# Fitting a minibinder to a charged patch on an Rgg regulator

A surface that mixes acids, bases and nonpolar side chains poses an awkward chemical problem. Its charged groups are comfortable in water, so a binder that covers them has to offer something in return. Here that surface belongs to the HTH-type transcriptional regulator Rgg C-terminal domain-containing protein from Leuconostoc.

Target sequence: MYSKVGTDITDFRNDLNEKYTSTDMTTLKQRYLKIKESSTLTPKNKHHLLMIQATIYHVTFKMATEADQASLLNYFDKIMRWQLYDIYLLECTLNMLHTEKIKPYISDILTQYMAQENKSISHEIVATLMLKYLESSIVQKKDVITEWILSKLSHLKIRENSNFDLWLLFLTALYKQDTDKIDRAYVVTDYLNDPCLKKKFNRIQSAYTKNLIN

Starting minibinder, 93 residues: NSGGNLTEEELFAYADKIHAEFSKHMEELAKKLTAEQFQPRFEGVRQEYLALVPGIPNLSDANRRVVEERLQRQQQRKFESIKVMLLQAEEDQ

In silico complex, binder last:
Amino acid sequence: MYSKVGTDITDFRNDLNEKYTSTDMTTLKQRYLKIKESSTLTPKNKHHLLMIQATIYHVTFKMATEADQASLLNYFDKIMRWQLYDIYLLECTLNMLHTEKIKPYISDILTQYMAQENKSISHEIVATLMLKYLESSIVQKKDVITEWILSKLSHLKIRENSNFDLWLLFLTALYKQDTDKIDRAYVVTDYLNDPCLKKKFNRIQSAYTKNLIN
Amino acid sequence: NSGGNLTEEELFAYADKIHAEFSKHMEELAKKLTAEQFQPRFEGVRQEYLALVPGIPNLSDANRRVVEERLQRQQQRKFESIKVMLLQAEEDQ
């Protein structure tokens, strides 16, 4: 049973993802206002507000204010051992952060994962995080970071999950401007009858195309 | 409190204070340097700020290592962020 009282970070993150894919921005905005209007704004509630904001901003890849970015970066700077809460906070907010500023935190998580030193970090968590980071770096036109991510992904066996494999294929095709592979990725979304995935690809491509003109 | 019973939070506060000044120093240096020039300057400045830890009063050897470990981690993170930012700026040129 999913409950609003004492919301688990995994349930909160999953609910945000559902609202992103269904484009239910009205519910996200209502939830944002409800948390903001509470009588006590705890650090956890401030993080929840930023996660909701990032989910809304993810539709067009809108960037957070420098103050909001600094608040998140200061929090991440203090982490020694990445817990699930911290990883999901980064995952859910990274699309509205400057990709060059979060590389150290991604690097740290990868190091802890590869060394098998942290049970909170699963393969699925790392794959999702790296693909979201790749997506943001491509949209933000940060080629140095994009190449670094692609190098790391080659060691992570992403291809064993077909949804991750298709997402990676699309992002790589977009980065290389390979229109044939971009078209094929869309055909696969149609074959799978996955309009949510197709919508995701459209959002990424639209944001990337806008940044090419600028 | 002059006791030897500092909490992890209090130890981290010492590291965070030093890191704030280190971070500011590194950002100012980065304004005028390439990524190649920045790398050797980082190591010298890093050691300068690490050298402040023994000067913290009433710090046991164990507590000193906690402060140093956190500060070194923070310094490395700052280095990576600035280096990538400089490399990306050079690529954009």

All complexes of binder and target here are computer models, and the binding outcomes are predicted from them, not measured. Each design mutates the best binder so far, called the baseline, and is compared with it.

## Helix 1 and the end of helix 3

Q: What does mutating the binder's Asp16 to Trp, in helix 1, do?

A: It is expected to hurt binding. A small acid becomes a bulky aromatic, but neither version can be placed reliably on the target, so contacts cannot explain the result.

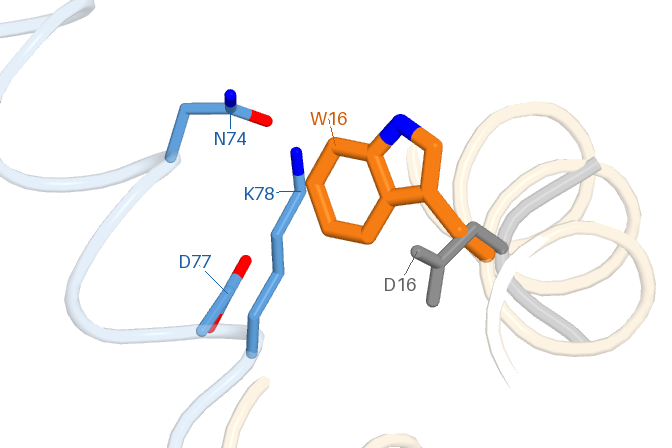
Asp16 to Trp, with the old side chain gray, the new one orange, and target Asn74, Asp77 and Lys78 blue. Dashes in these pictures mark polar contacts in a single prediction; some don't hold up in repeat predictions, and the text doesn't count them.

Q: How about Asp92 to Gly, at the end of helix 3?

A: Computed binding goes down, so the starting sequence remains the baseline. Glycine may loosen the helix, though there is again no trustworthy model of the complex to consult.

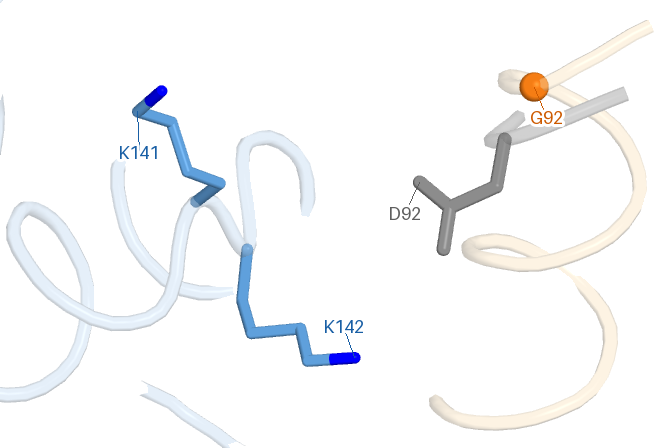
Asp92 to Gly, near target Lys141 and Lys142.

## Basic side chains on helices 3 and 1

Q: What happens with Arg73 to Lys, in helix 3?

A: This is a better predicted binder and becomes the baseline. The model now settles on a binding position, with Lys73 lying against target Met80 and forming a salt bridge to target Asp108. Lysine's hydrocarbon stem and charged tip suit that pair, although why arginine does less well is unclear.

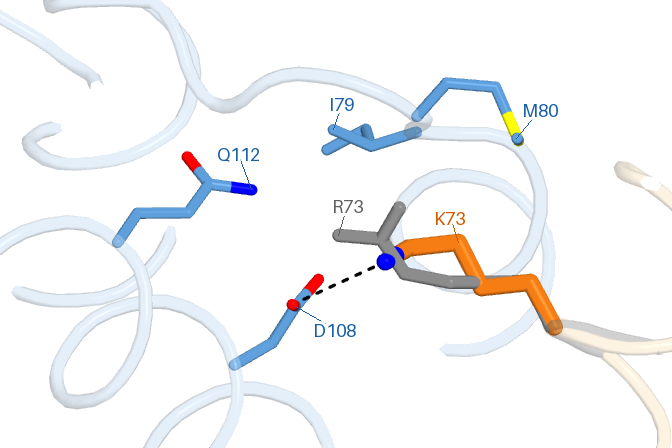
Arg73 to Lys, with target Ile79, Met80, Asp108 and Gln112.

Q: And Lys32 to Thr, back in helix 1?

A: Computed binding goes up, and the mutation is kept. Neither residue makes lasting contact with the target, so the effect is presumably indirect. Elsewhere, binder Gln74 gains a hydrogen bond to target Asp77, while binder Arg70 loses one to the backbone of target Lys78.

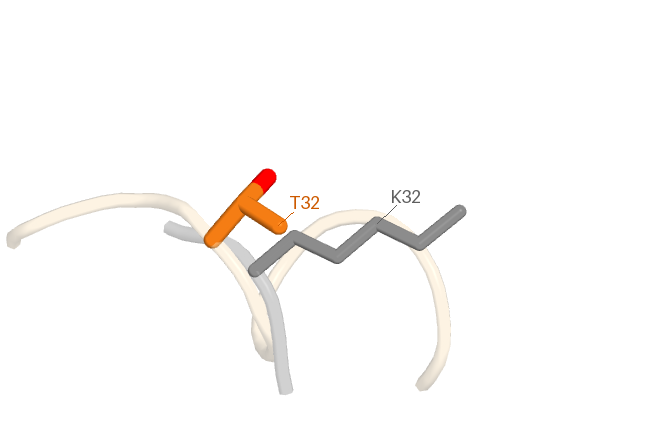
Lys32 to Thr, with no target residue close enough to draw.

## Along the face of helix 3

Q: What comes of making Arg70 to Leu and Glu91 to Ala together?

A: The pair is predicted to improve binding, and both carry forward. Arg70 only grazes target Lys78 and Met80, whereas Leu70 rests against that lysine. Ala91 gives up most of the contact with target Val144 but removes a negative charge beside target Asp143. Binder Ser81 also gains a hydrogen bond to the backbone of target Glu100. Closer packing or reduced repulsion could be responsible, and this design cannot separate them.

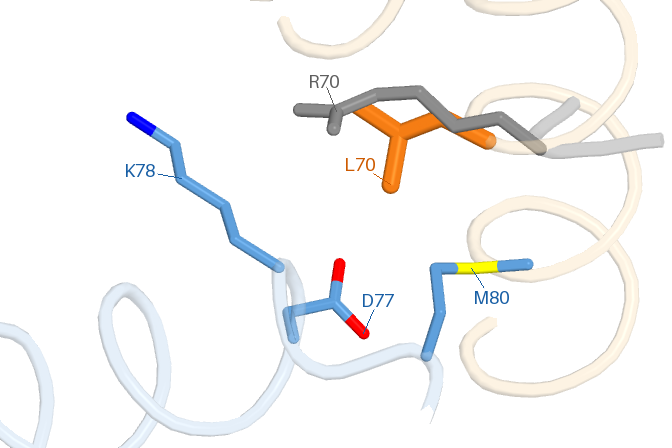
Arg70 to Leu, with target Asp77, Lys78 and Met80.

Q: How does Ser81 to Val fare?

A: It is expected to help, and joins the baseline. Valine sacrifices the hydrogen bond to target Glu100, but keeps serine's contact with target Pro104 and adds target Lys101. Binder Leu87 also meets target Val144. A proline ring and a lysine stem probably make better company for a nonpolar side chain.

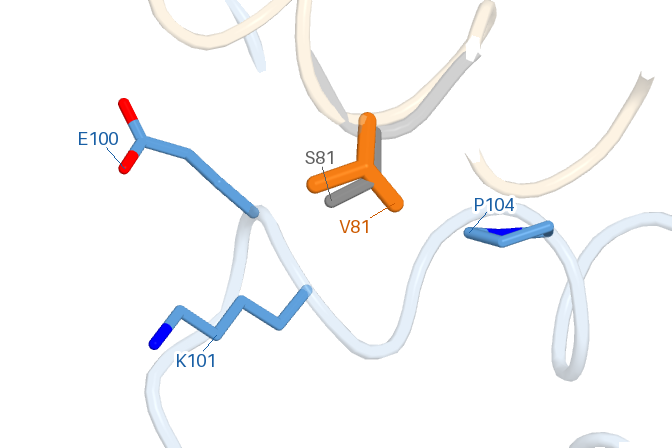
Ser81 to Val, beside target Glu100, Lys101 and Pro104.

## Around the target's Asp77 and Lys78

Q: What is the effect of Arg77 to Met, in the middle of helix 3?

A: Computed binding goes down sharply, and arginine stays. Binder Arg77 forms salt bridges with target Asp77 and Asp108, hydrogen bonds to the target backbone at Asp77 and Ile79, and lies against target Pro104 and Tyr105. Methionine preserves the contact with those rings but none of the polar bonds, likely leaving the acids poorly compensated. Binder Gln74 also loses contacts with target Asp77, and new hydrogen bonds from binder Lys73 to the target backbone do not make up the difference.

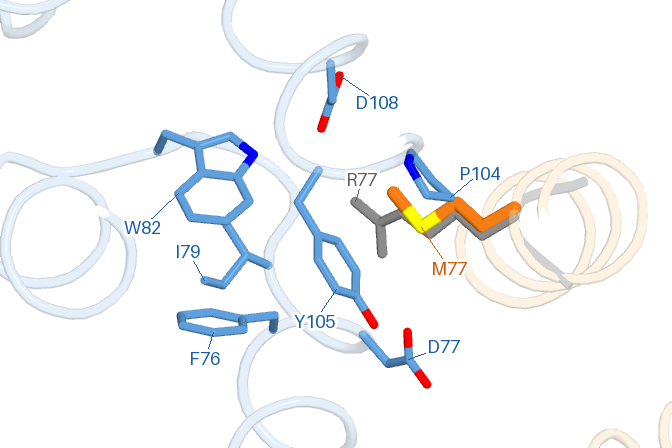
Arg77 to Met, among target Asp77, Ile79, Pro104, Tyr105 and Asp108.

Q: What about Leu70 to Gln, two turns earlier?

A: Predicted binding is about the same, so the baseline keeps leucine. Packing against target Lys78 gives way to glancing contacts with target Asp77, Lys78 and Met80. Target Asp77 also loses its backbone hydrogen bond with binder Gln74 and its salt bridge with binder Arg77. The contacts do not explain why this costs so little.

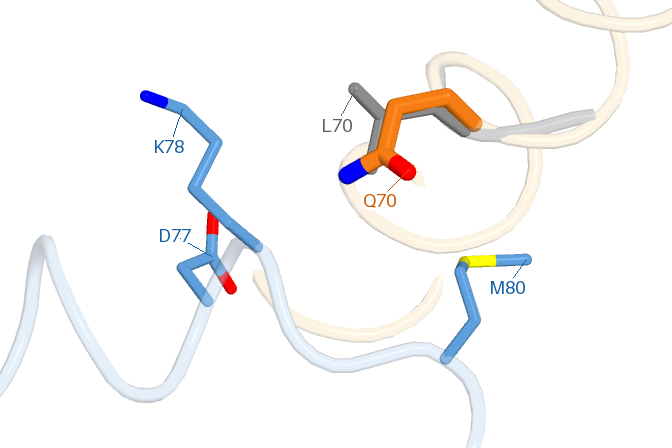
Leu70 to Gln, with target Asp77, Lys78 and Met80.

Q: Where does Arg77 to Ile lead?

A: To a far poorer predicted binder, which is dropped. The complex can no longer be modelled with confidence. Like methionine, isoleucine has no charge or side-chain hydrogen bond donors, again suggesting that arginine's polar network matters.

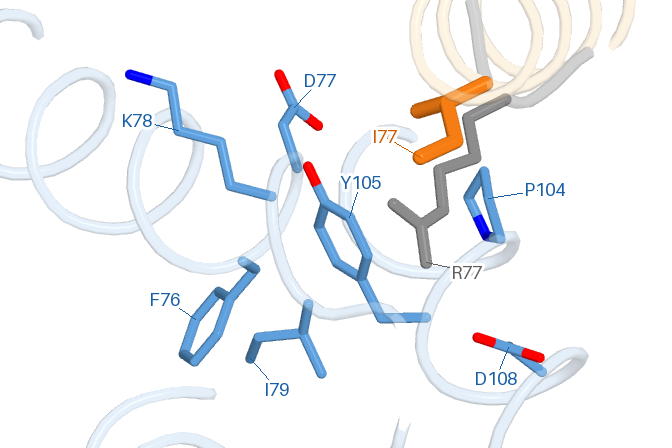
Arg77 to Ile, among target Asp77, Ile79, Pro104, Tyr105 and Asp108.

Q: What does Gln74 to Arg do on the same helix?

A: Computed binding holds roughly level, and glutamine stays. Its hydrogen bonds to the side chain and backbone of target Asp77 are traded for a salt bridge. However, Arg74 sits near the like charge of target Lys78, and binder Arg77 loses its own bridge to target Asp77. Gains and losses plausibly cancel.

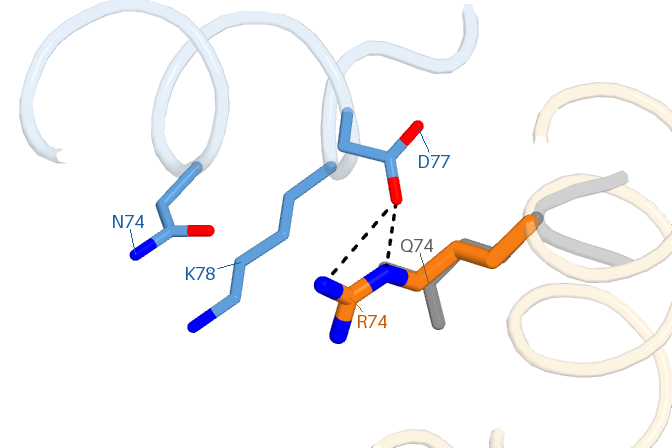
Gln74 to Arg, near target Asn74, Asp77 and Lys78.

## Around the target's Lys103 and Ile145

Q: How does Glu80 to Gln, further along helix 3, compare?

A: It makes little predicted difference and is not adopted. A salt bridge to target Lys103 becomes a hydrogen bond, while contact with target Pro104 persists. The charge appears dispensable.

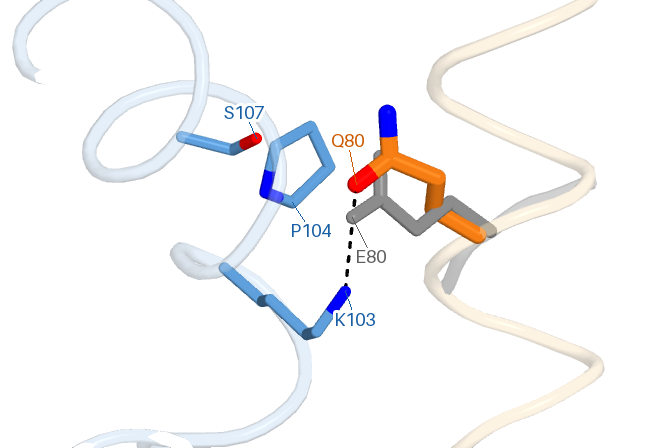
Glu80 to Gln, with target Lys103, Pro104 and Ser107.

Q: And Val84 to Phe, one turn on?

A: Binding is expected to stay much the same, so valine remains. Valine touches target Glu100, Lys103 and Ile145. Phenylalanine leaves the first of these and reaches target Val144 and Trp148, while binder Glu80 settles against target Lys103. There seems to be room for a ring, but no net reward.

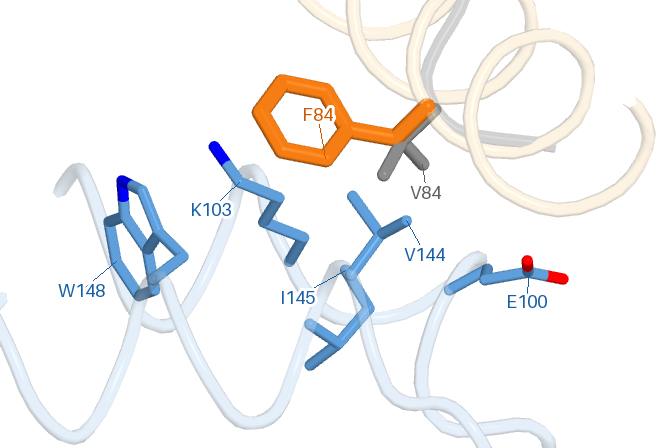
Val84 to Phe, with target Glu100, Lys103, Val144, Ile145 and Trp148.

Q: What about Val84 to His?

A: This is predicted to impair binding and is set aside. Histidine retains contact with target Lys103 and Ile145 but loses target Glu100 without gaining phenylalanine's extra partners. Binder Leu87 also parts from target Val144. A polar ring probably suits this partly greasy patch less well than either hydrophobic residue.

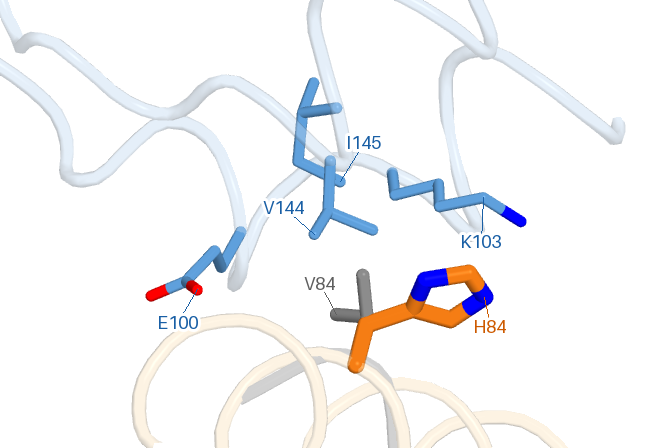
Val84 to His, with target Glu100, Lys103, Val144 and Ile145.

## Opposite the target's Lys78 and Lys103

Q: What follows from Leu70 to Ile?

A: Computed binding goes down, leaving leucine in place. Isoleucine makes no stable contact with the target, and binder Gln74 loses its hold on target Asp77, although binder Phe12 now meets target Lys78 and Met80. Since glutamine is tolerated here, the trouble may be shape: only isoleucine branches right next to the backbone.

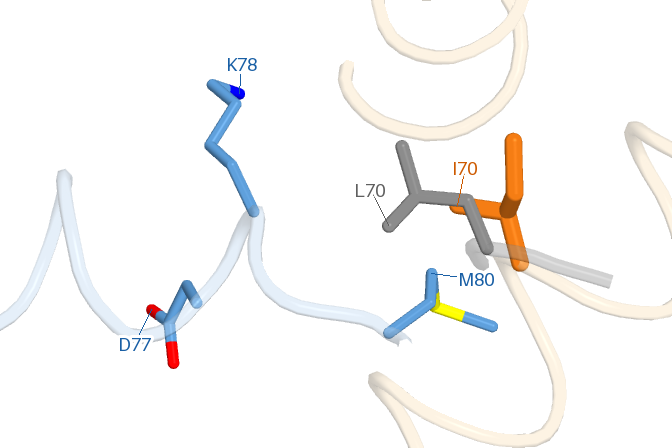
Leu70 to Ile, near target Asp77, Lys78 and Met80.

Q: What does Glu80 to Asp change?

A: Predicted binding barely moves, and the baseline stands. The shorter acid loses both the salt bridge to target Lys103 and the contact with target Pro104, suggesting that neither contributes much.

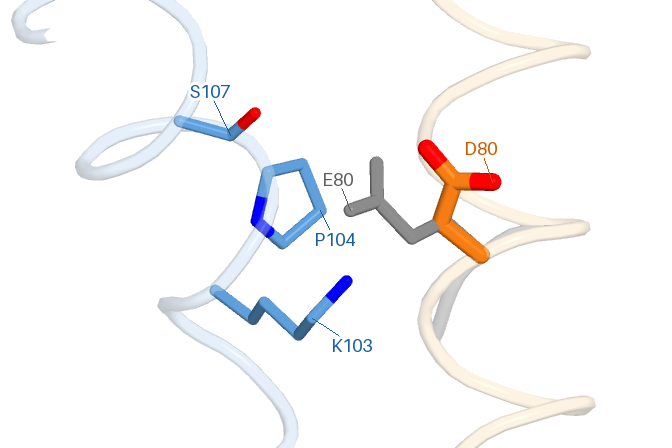
Glu80 to Asp, with target Lys103, Pro104 and Ser107.

## What this surface asks of a binder

The best design combines Lys32 to Thr, Arg70 to Leu, Arg73 to Lys, Ser81 to Val and Glu91 to Ala. It is a far better predicted binder than the start, with a confidently modelled interface.

Its sequence: NSGGNLTEEELFAYADKIHAEFSKHMEELAKTLTAEQFQPRFEGVRQEYLALVPGIPNLSDANRRVVEELLQKQQQRKFEVIKVMLLQAEADQ

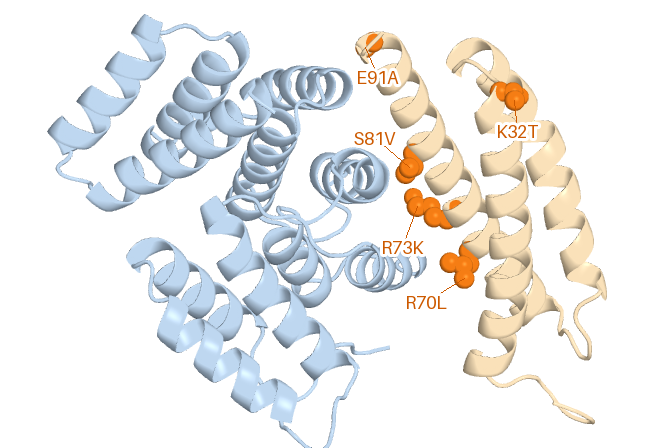
The whole complex, with the target pale blue, the binder pale orange, and side chains that differ from the start as orange spheres.

The predictions favor an interface carried by helix 3 and centered on binder Arg77, which engages target Asp77, Asp108 and the nearby backbone. Beside it, they favor lysine at binder position 73 and a polar partner for target Asp77 at position 74. Further along, nonpolar side chains fit: valine at 81, and valine or phenylalanine at 84. Binder Leu87 and Gln88 extend the contact to target Val144, while from helix 1, binder Asp16 pairs with target Lys78.

Binder position 80 accepts glutamate, glutamine or aspartate, and position 70 takes leucine or glutamine. The predictions argue against tryptophan at 16, isoleucine at 70, histidine at 84 and glycine at 92, and most strongly against trading the binder's Arg77 for a hydrophobic residue.